User: What surface does this nanobody cover on its target, the single-strand binding protein/primosomal replication protein n from Beijerinckiaceae?

Target: MSAVVLVSGTLFRAPERKTSKAGRSYVSTTLREREGTEARFWQVTAFSDHVIEEFLRLSEGDAIAVQGQFRAELYDSTNGPRISLSVVADHVLVLNQPKKKREPKPPDRKNSQPVRYGDPRPFDDDVSF

Starting nanobody: QVQLAESGGGLVQPGGSLRLSCSASGGIFFNFDFGWYRQAPGKQRELVASIFEFFEIFTNYADSVKGRFTISRDNVEKRVYLEMNNLKPEDTAVYYCNAEFDGVNYWGQGTQVTVSS

Structure prediction before any mutation:
């Protein structure tokens, strides 16, 4: 009965395996979503073994999309009321390339193009500096 | 800052019932892994019941209270409850509400439960 969302962004920290008091294994992380000049932070958890394993292969800074059940909560913080954004992920998609960073640089690949569309050597990710 | 406050303790005869309540404020209630712990004189604090709700509800109970105690939560009022039925003298202890998020634990002040004839 929960709303479902699809959210993309970069991992703000490496995913960590946790164990609940009842012994249930899960993964926890934070996703940074950028919109214009602002950033929003999502608390992301996952409980299915397949999704946990995918998250544990990821690192801070990796670009991903997550899909799952959404919750928002107003809470009192030391700096006044805040809204938490949470997703219990049942799907994750890794958006960034494996860590191979050596891309040839032909002159006519000057940037203004969409990321590597039409170039026979896909690779160069705009997120990696 | 997360703050937890327990209520509902007291003196009750064996076989009686009590309902403990824990109010939670200052944090992200939905993300917390909640538990009720108890500590009898001269003993270590022990987990009695836990409730963790994200996608589905996960509960756990100590063997000594299974079938007698029920943990529940009210997401609207941001409270966690422990219904204690068929109380026994060995249930006498200070009961603590605990909330855990991302490895950090928060504790209430405790409420005394005394089961005595």
């Amino acid at each position: 009965m929960s709303a479902v969302v699809l959210v993309s962004g970069t991992l703000f920290r490496a995913p960590e395996r946790k164990t609940s008091k009842a012994g249930r294994s899960y993964v926890s992380t934070t996703l940074r979503e950028r919109e214009g000049t602002e950033a929003r932070f999502w608390q992301v958890t996952a409980f299915s073994d397949h999704v946990i394993e995918e998250f544990l292969r990821l690192s801070e800074g990796d670009a991903i999309a997550v899909q799952g059940q959404f919750r928002a909560e107003l809470y009192d913080s030391t700096n006044g009321p805040r809204i938490s954004l949470s997703v219990v992920a049942d799907h994750v998609l890794v958006l960034n390339q494996p860590k191979k960073k050596r891309e040839p640089k032909p002159p006519d690949r000057k940037n203004s193009q969409p990321v590597r569309y039409g170039d026979p050597r896909p690779f160069d990710d705009d997120v990696s500096f | 800052q997360v703050q937890l406050a327990e209520s509902g303790g007291g003196l009750v005869q064996p076989g009686g019932s009590l309902r403990l309540s824990c109010s939670a404020s200052g944090g992200i209630f939905f993300n917390f892994d909640f538990g009720w712990y108890r500590q009898a004189p001269g003993k270590q604090r022990e987990l009695v019941a836990s409730i963790f709700e994200f996608f589905e509800i996960f509960t756990n109970y100590a063997d000594s209270v299974k079938g007698r105690f029920t943990i529940s939560r009210d997401n609207v009022e941001k409270r966690v409850y422990l219904e204690m039925n068929n109380l026994k003298p060995e249930d006498t202890a200070v009961y603590y509400c605990n909330a855990e998020f991302d490895g950090v634990n928060y504790w209430g002040q405790g409420t005394q439960v005394t089961v005595s004839s």

Advisor: It covers mostly strands, with some loop. Target Y26, F47 and V88 offer a hydrophobic patch, K18, K21, R24 and R71 bring positive charge, and E73 hydrogen-bonds to the CDR1 backbone. Numbering is sequential along each chain, not an antibody scheme. All structures and binding effects here are computed rather than measured.

User: What does the binder change F55T do?

Advisor: F55 in CDR2 rests against target Q69 and V88. Threonine is predicted to be deleterious. No reliable pose emerges, so lost hydrophobic contact is only a possible explanation. The start remains the baseline, the best design so far.

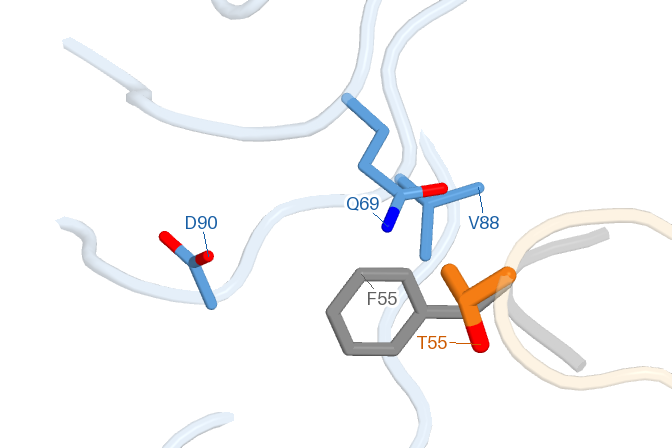
F55T near target Q69, V88 and D90, with the old side chain gray, the new orange and target residues blue. These views use one predicted model apiece and draw its polar contacts as dashes; only those that persist from model to model count as bonds in the text.

User: What about F30I, S50V, E100Y and D102H together?

Advisor: Binder F30 lies against target R71 and E73. Binder S50 contacts target K21, which E100 only grazes, while D102 pairs with target K18 near the like-charged E16. The variant is expected to be a weaker binder. Its placement is uncertain, and no single change can be blamed.

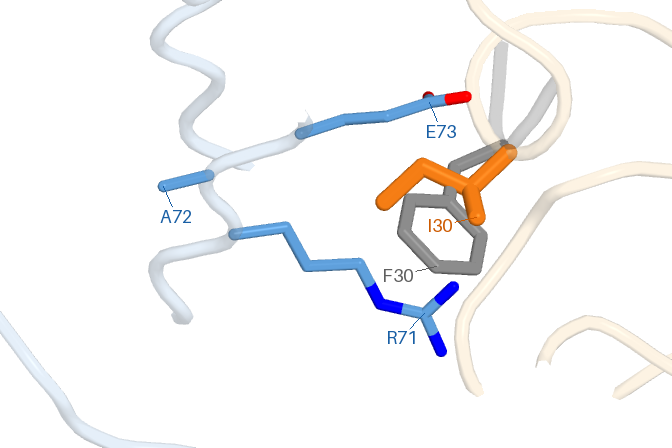
F30I, overlaid on the baseline pose, near target R71 and E73.

User: And G103Y?

Advisor: G103 in CDR3 just brushes target K18. The modelled interface deteriorates. There is no dependable structure to inspect, but the loop may need glycine's flexibility or small size.

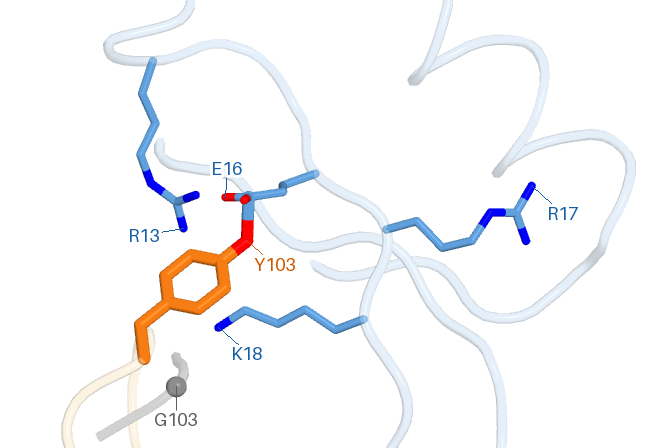
G103Y near target E16, R17 and K18.

User: How does D102E fare?

Advisor: This lengthens the CDR3 acid that forms a salt bridge with target K18. It is predicted to be deleterious. Charge is conserved, so reach or loop geometry may matter, though the pose is unresolved.

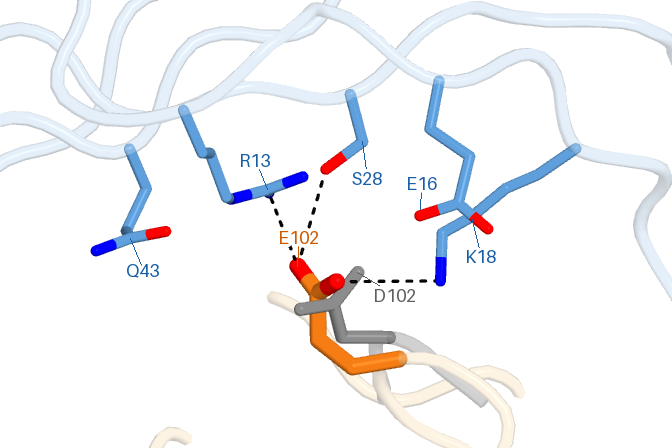
D102E near target R13, E16 and K18.

User: What happens with F30Y and S50I?

Advisor: F30 in CDR1 contacts target R71 and E73, and S50 in CDR2 meets target K21. Weaker binding is expected, with no trustworthy pose. Both changes add bulk, so crowding at either site is conceivable.

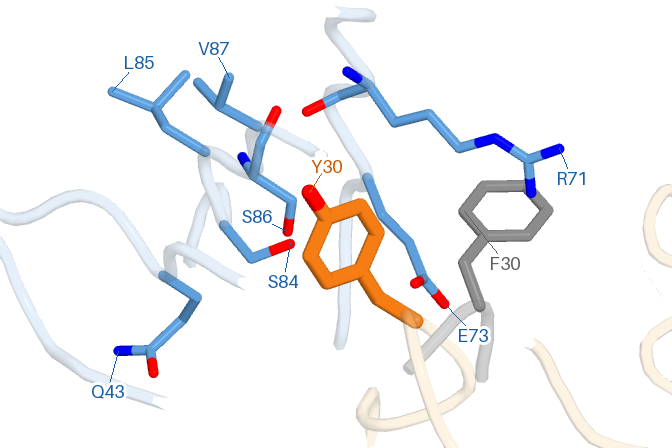
F30Y, overlaid on the baseline pose, near target R71, E73 and S86.

User: And E53P with F55T?

Advisor: In CDR2, E53 has no steady partner, while F55 touches target Q69 and V88. The modelled interface improves greatly, and this pair enters the baseline.

P53 now rests on target Y26, and T55 on target F47. Binder F54 gains target Y26 but loses V88 and its backbone hydrogen bond to R71. Binder F52 gains target R24, and binder F30 shifts its packing from target E73 to V88. Since F55T alone is unfavorable, proline probably makes the difference, perhaps by stiffening the loop and setting its ring against the tyrosine.

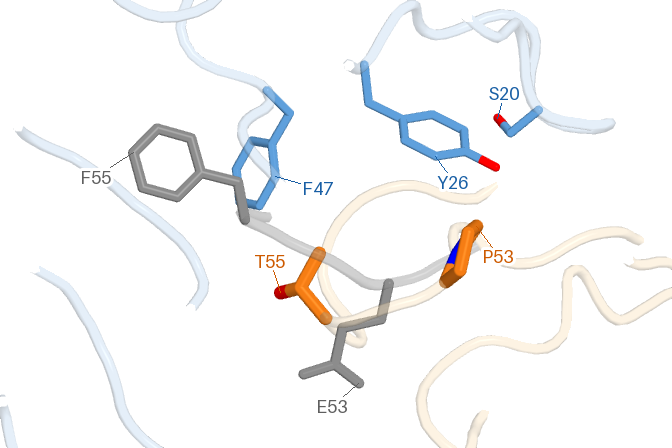
E53P and F55T near target Y26 and F47, with the old binder overlaid on the new pose.

User: What does I28L do from there?

Advisor: I28 in CDR1 sits against target Y75 and S84. Leucine is predicted to be deleterious. It keeps both partners and adds target E73, but the pose shifts, separating binder P53 from target Y26 and binder N75 from target R71. The different branching may disturb how the whole nanobody sits.

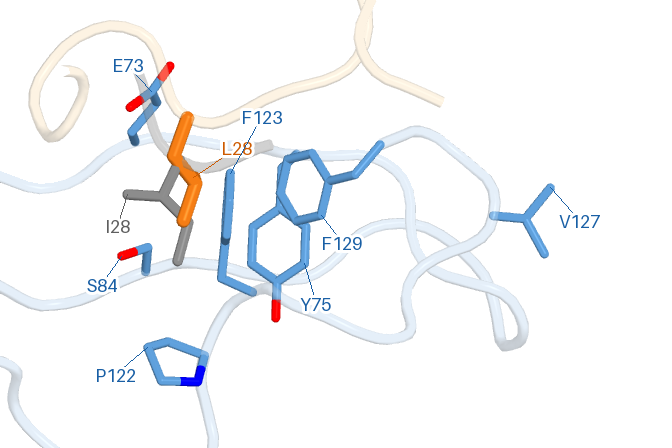
I28L near target E73, Y75 and S84.

User: How about F52P and F54Y?

Advisor: F52 touches target S20, R24, Y26 and F47, while F54 touches target Y26 and T45. This step is predicted to be beneficial, and both changes carry forward.

P52 retains target S20 and F47, Y54 adds target Q43, and binder E56 gains a salt bridge to target R71, although some contacts with target K21 and V88 disappear. Tyrosine's hydroxyl may suit the polar glutamine, and proline may shape the loop, but their effects cannot be separated.

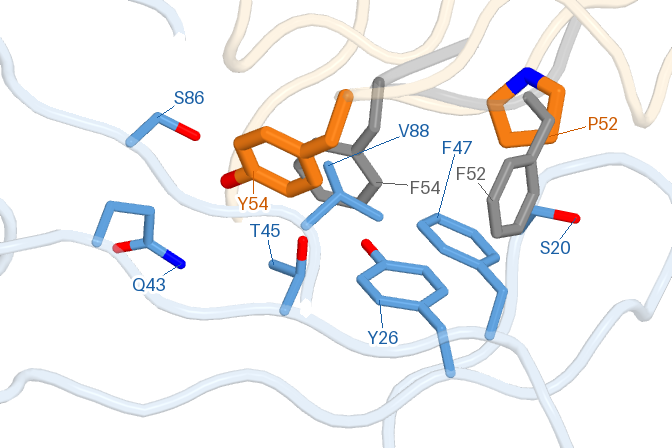
F52P and F54Y near target Y26, Q43, T45 and F47.

User: What of N31K, D33S, G35N and P53V?

Advisor: N31 touches target F129, and D33 lies against target S20 and K21, hydrogen-bonding to the lysine's backbone. G35 skims that lysine, and P53 meets target Y26. The modelled interface deteriorates sharply, leaving no credible pose. Removing an acid and adding a lysine may suit this basic surface poorly, and losing proline could also contribute.

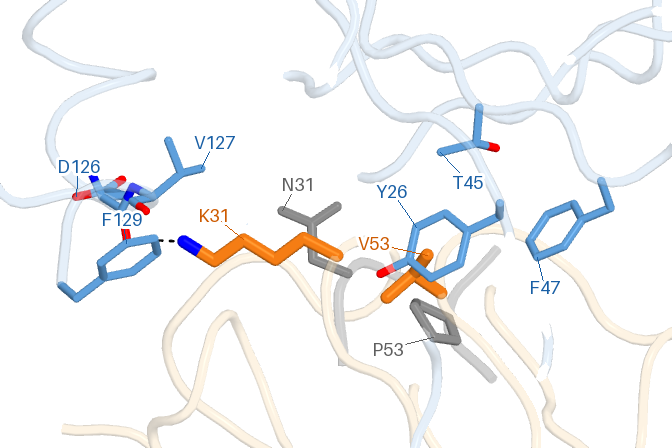
P53V and N31K near target Y26, F47 and F129.

User: And I28V, F29L, F58L and N98T?

Advisor: I28 contacts target Y75, S84 and F129, and the F29 backbone bonds to target E73. F58 leans on target R24 and F47, while N98 hydrogen-bonds to target K21. This is expected to be a much weaker binder. Its pose is uncertain, but every replacement is smaller, which could loosen several contacts at once.

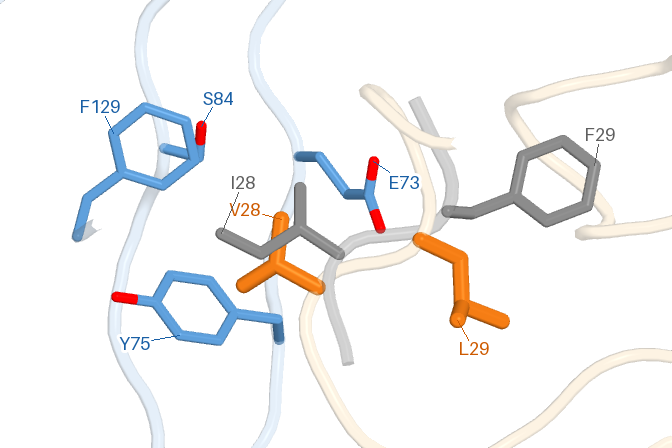
I28V and F29L, overlaid on the baseline pose, near target E73, Y75 and S84.

User: What does F30L do?

Advisor: F30 lies against target R71, E73 and S86, with a backbone hydrogen bond to E73. The modelled interface improves, so leucine joins the baseline. L30 gives up only target S86, while binder Y54 leaves target Y26 and forms a backbone hydrogen bond to R71. A smaller hydrophobic side chain may let CDR2 settle against that arginine.

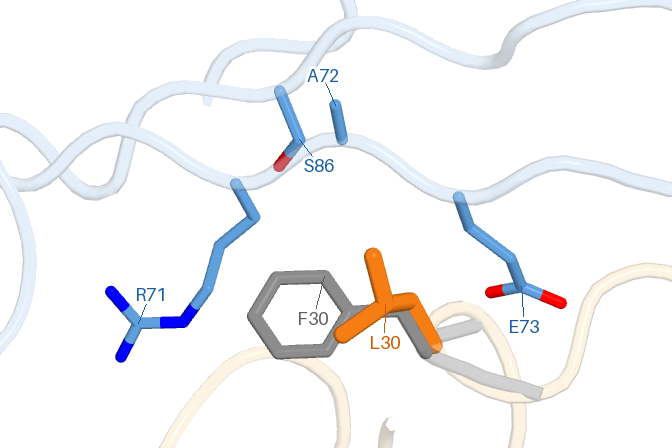
F30L near target R71, E73 and S86.

User: And G27F?

Advisor: G27 in CDR1 makes glancing contact with target E73 and Y75. The change is predicted to be deleterious. The ring merely grazes target E73, so it probably sacrifices flexibility for little packing.

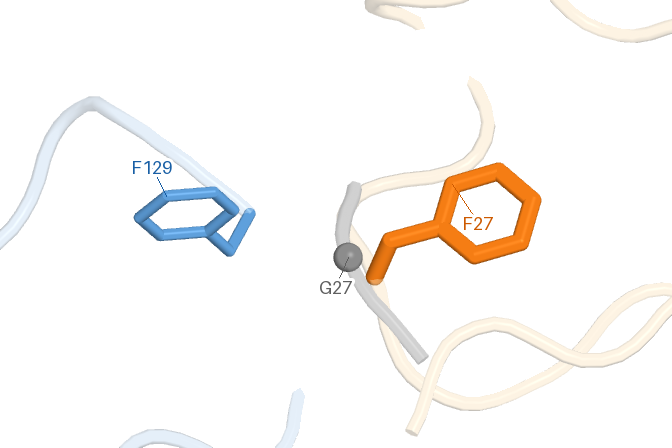
G27F near target F129.

User: How do D33E, F34Y, E56D and F101L fare?

Advisor: D33 holds target S20 and K21, F34 brushes that lysine, E56 pairs with target R71, and F101 has no steady partner. The variant is expected to be a stronger binder and becomes the baseline.

E33, Y34 and D56 preserve those contacts, and L101 grazes target K18. Binder Y37 gains a hydrogen bond to target K21, and binder Y54 reaches target S86. Against that, some packing on target E73 and S20 goes, and binder R73 approaches the like-charged target R71. The altered acid lengths may fit better, but no change is isolated.

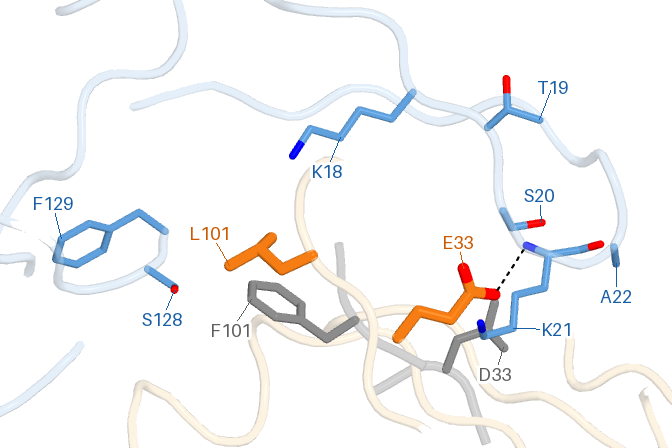
D33E and F101L near target K18, S20 and K21.

User: What about P53E with Y54L?

Advisor: P53 rests on target Y26, and Y54 on target Q43, T45 and S86. The pair is predicted to be strongly deleterious. The pose shifts, and L54 loses target Q43, although E53 hydrogen-bonds to target Y26 and touches T45. Those gains apparently cannot replace proline's rigidity, tyrosine's reach, or both.

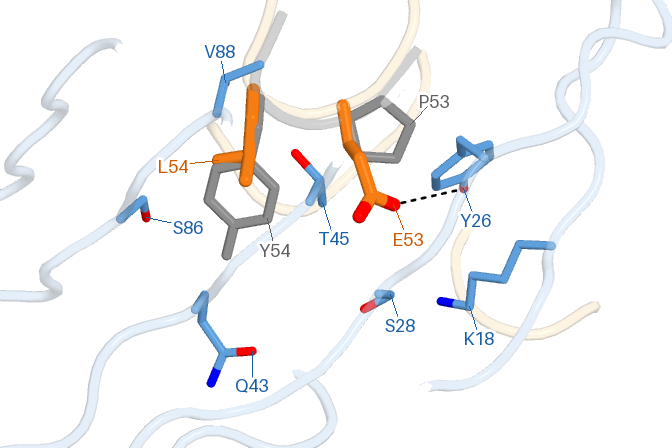
P53E and Y54L near target Y26, Q43 and T45.

User: And N105R?

Advisor: N105 in CDR3 lightly touches target K21. The modelled interface deteriorates. Arginine finds no steady partner, yet binder E100 gains a salt bridge to target K21 and binder T55 reaches target V88. The contacts do not explain this result, though added positive charge may be unwelcome.

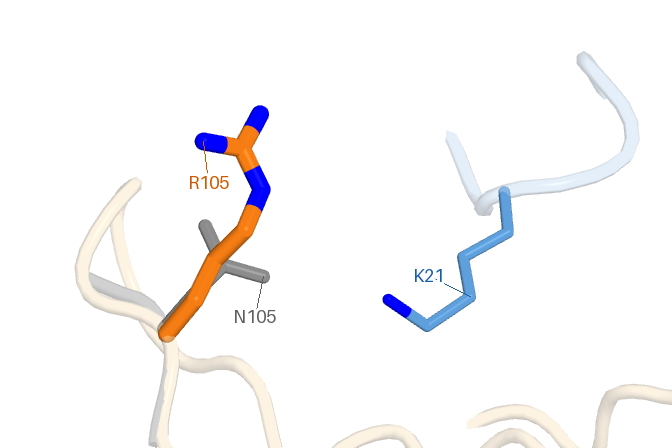
N105R near target K21.

User: What do T55V and F58V do?

Advisor: Both CDR2 residues touch target F47, and F58 also covers target R24. Weaker binding is expected. V55 adds target V88, but V58 no longer reaches target F47, so the missing aromatic contact is a plausible, unisolated cause.

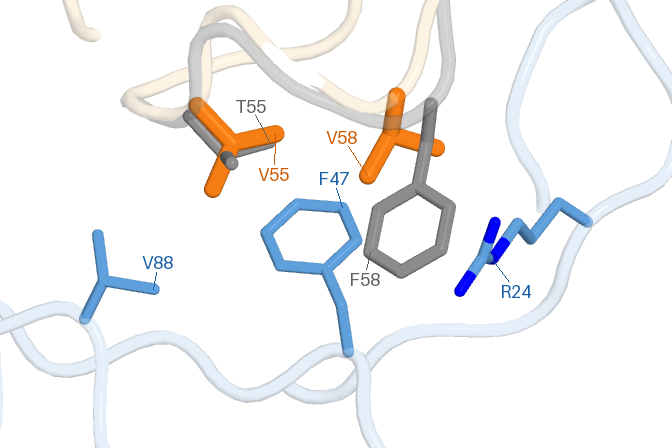
T55V and F58V near target R24, F47 and V88.

User: Which design is best overall, and what does this target want?

Advisor: The best carries F30L, D33E, F34Y, F52P, E53P, F54Y, F55T, E56D and F101L. It is expected to be a much stronger binder than the start, with a confidently modelled interface.

Final nanobody: QVQLAESGGGLVQPGGSLRLSCSASGGIFLNFEYGWYRQAPGKQRELVASIPPYTDIFTNYADSVKGRFTISRDNVEKRVYLEMNNLKPEDTAVYYCNAELDGVNYWGQGTQVTVSS

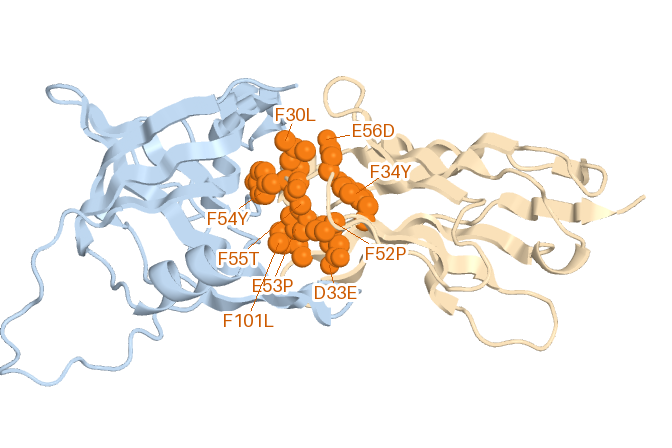
The final complex, with the target pale blue, the binder pale orange and side chains differing from the start as orange spheres.

In CDR2, the predictions favor prolines at 52 and 53 against target F47 and Y26, tyrosine at 54 across target Q43, T45 and S86, an acid at 56 for target R71, and an aromatic ring at 58 spanning target R24 and F47. Threonine at 55 is favored only alongside P53.

In CDR1, they favor isoleucine at 28 against target Y75 and S84, and leucine at 30 against target R71, with the backbone at 29 and 30 bonding to target E73. Target K21 is best met by hydrogen bonds from binder E33, Y37 and N98. Salt bridges join the short binder D102 to target K18, and framework K78 to target E73.

The predictions disfavor aromatic rings replacing binder glycines 27 and 103, arginine at 105, and combinations that remove P53 or shrink F58. Many of these preferences come from grouped changes, so they are best read as combinations.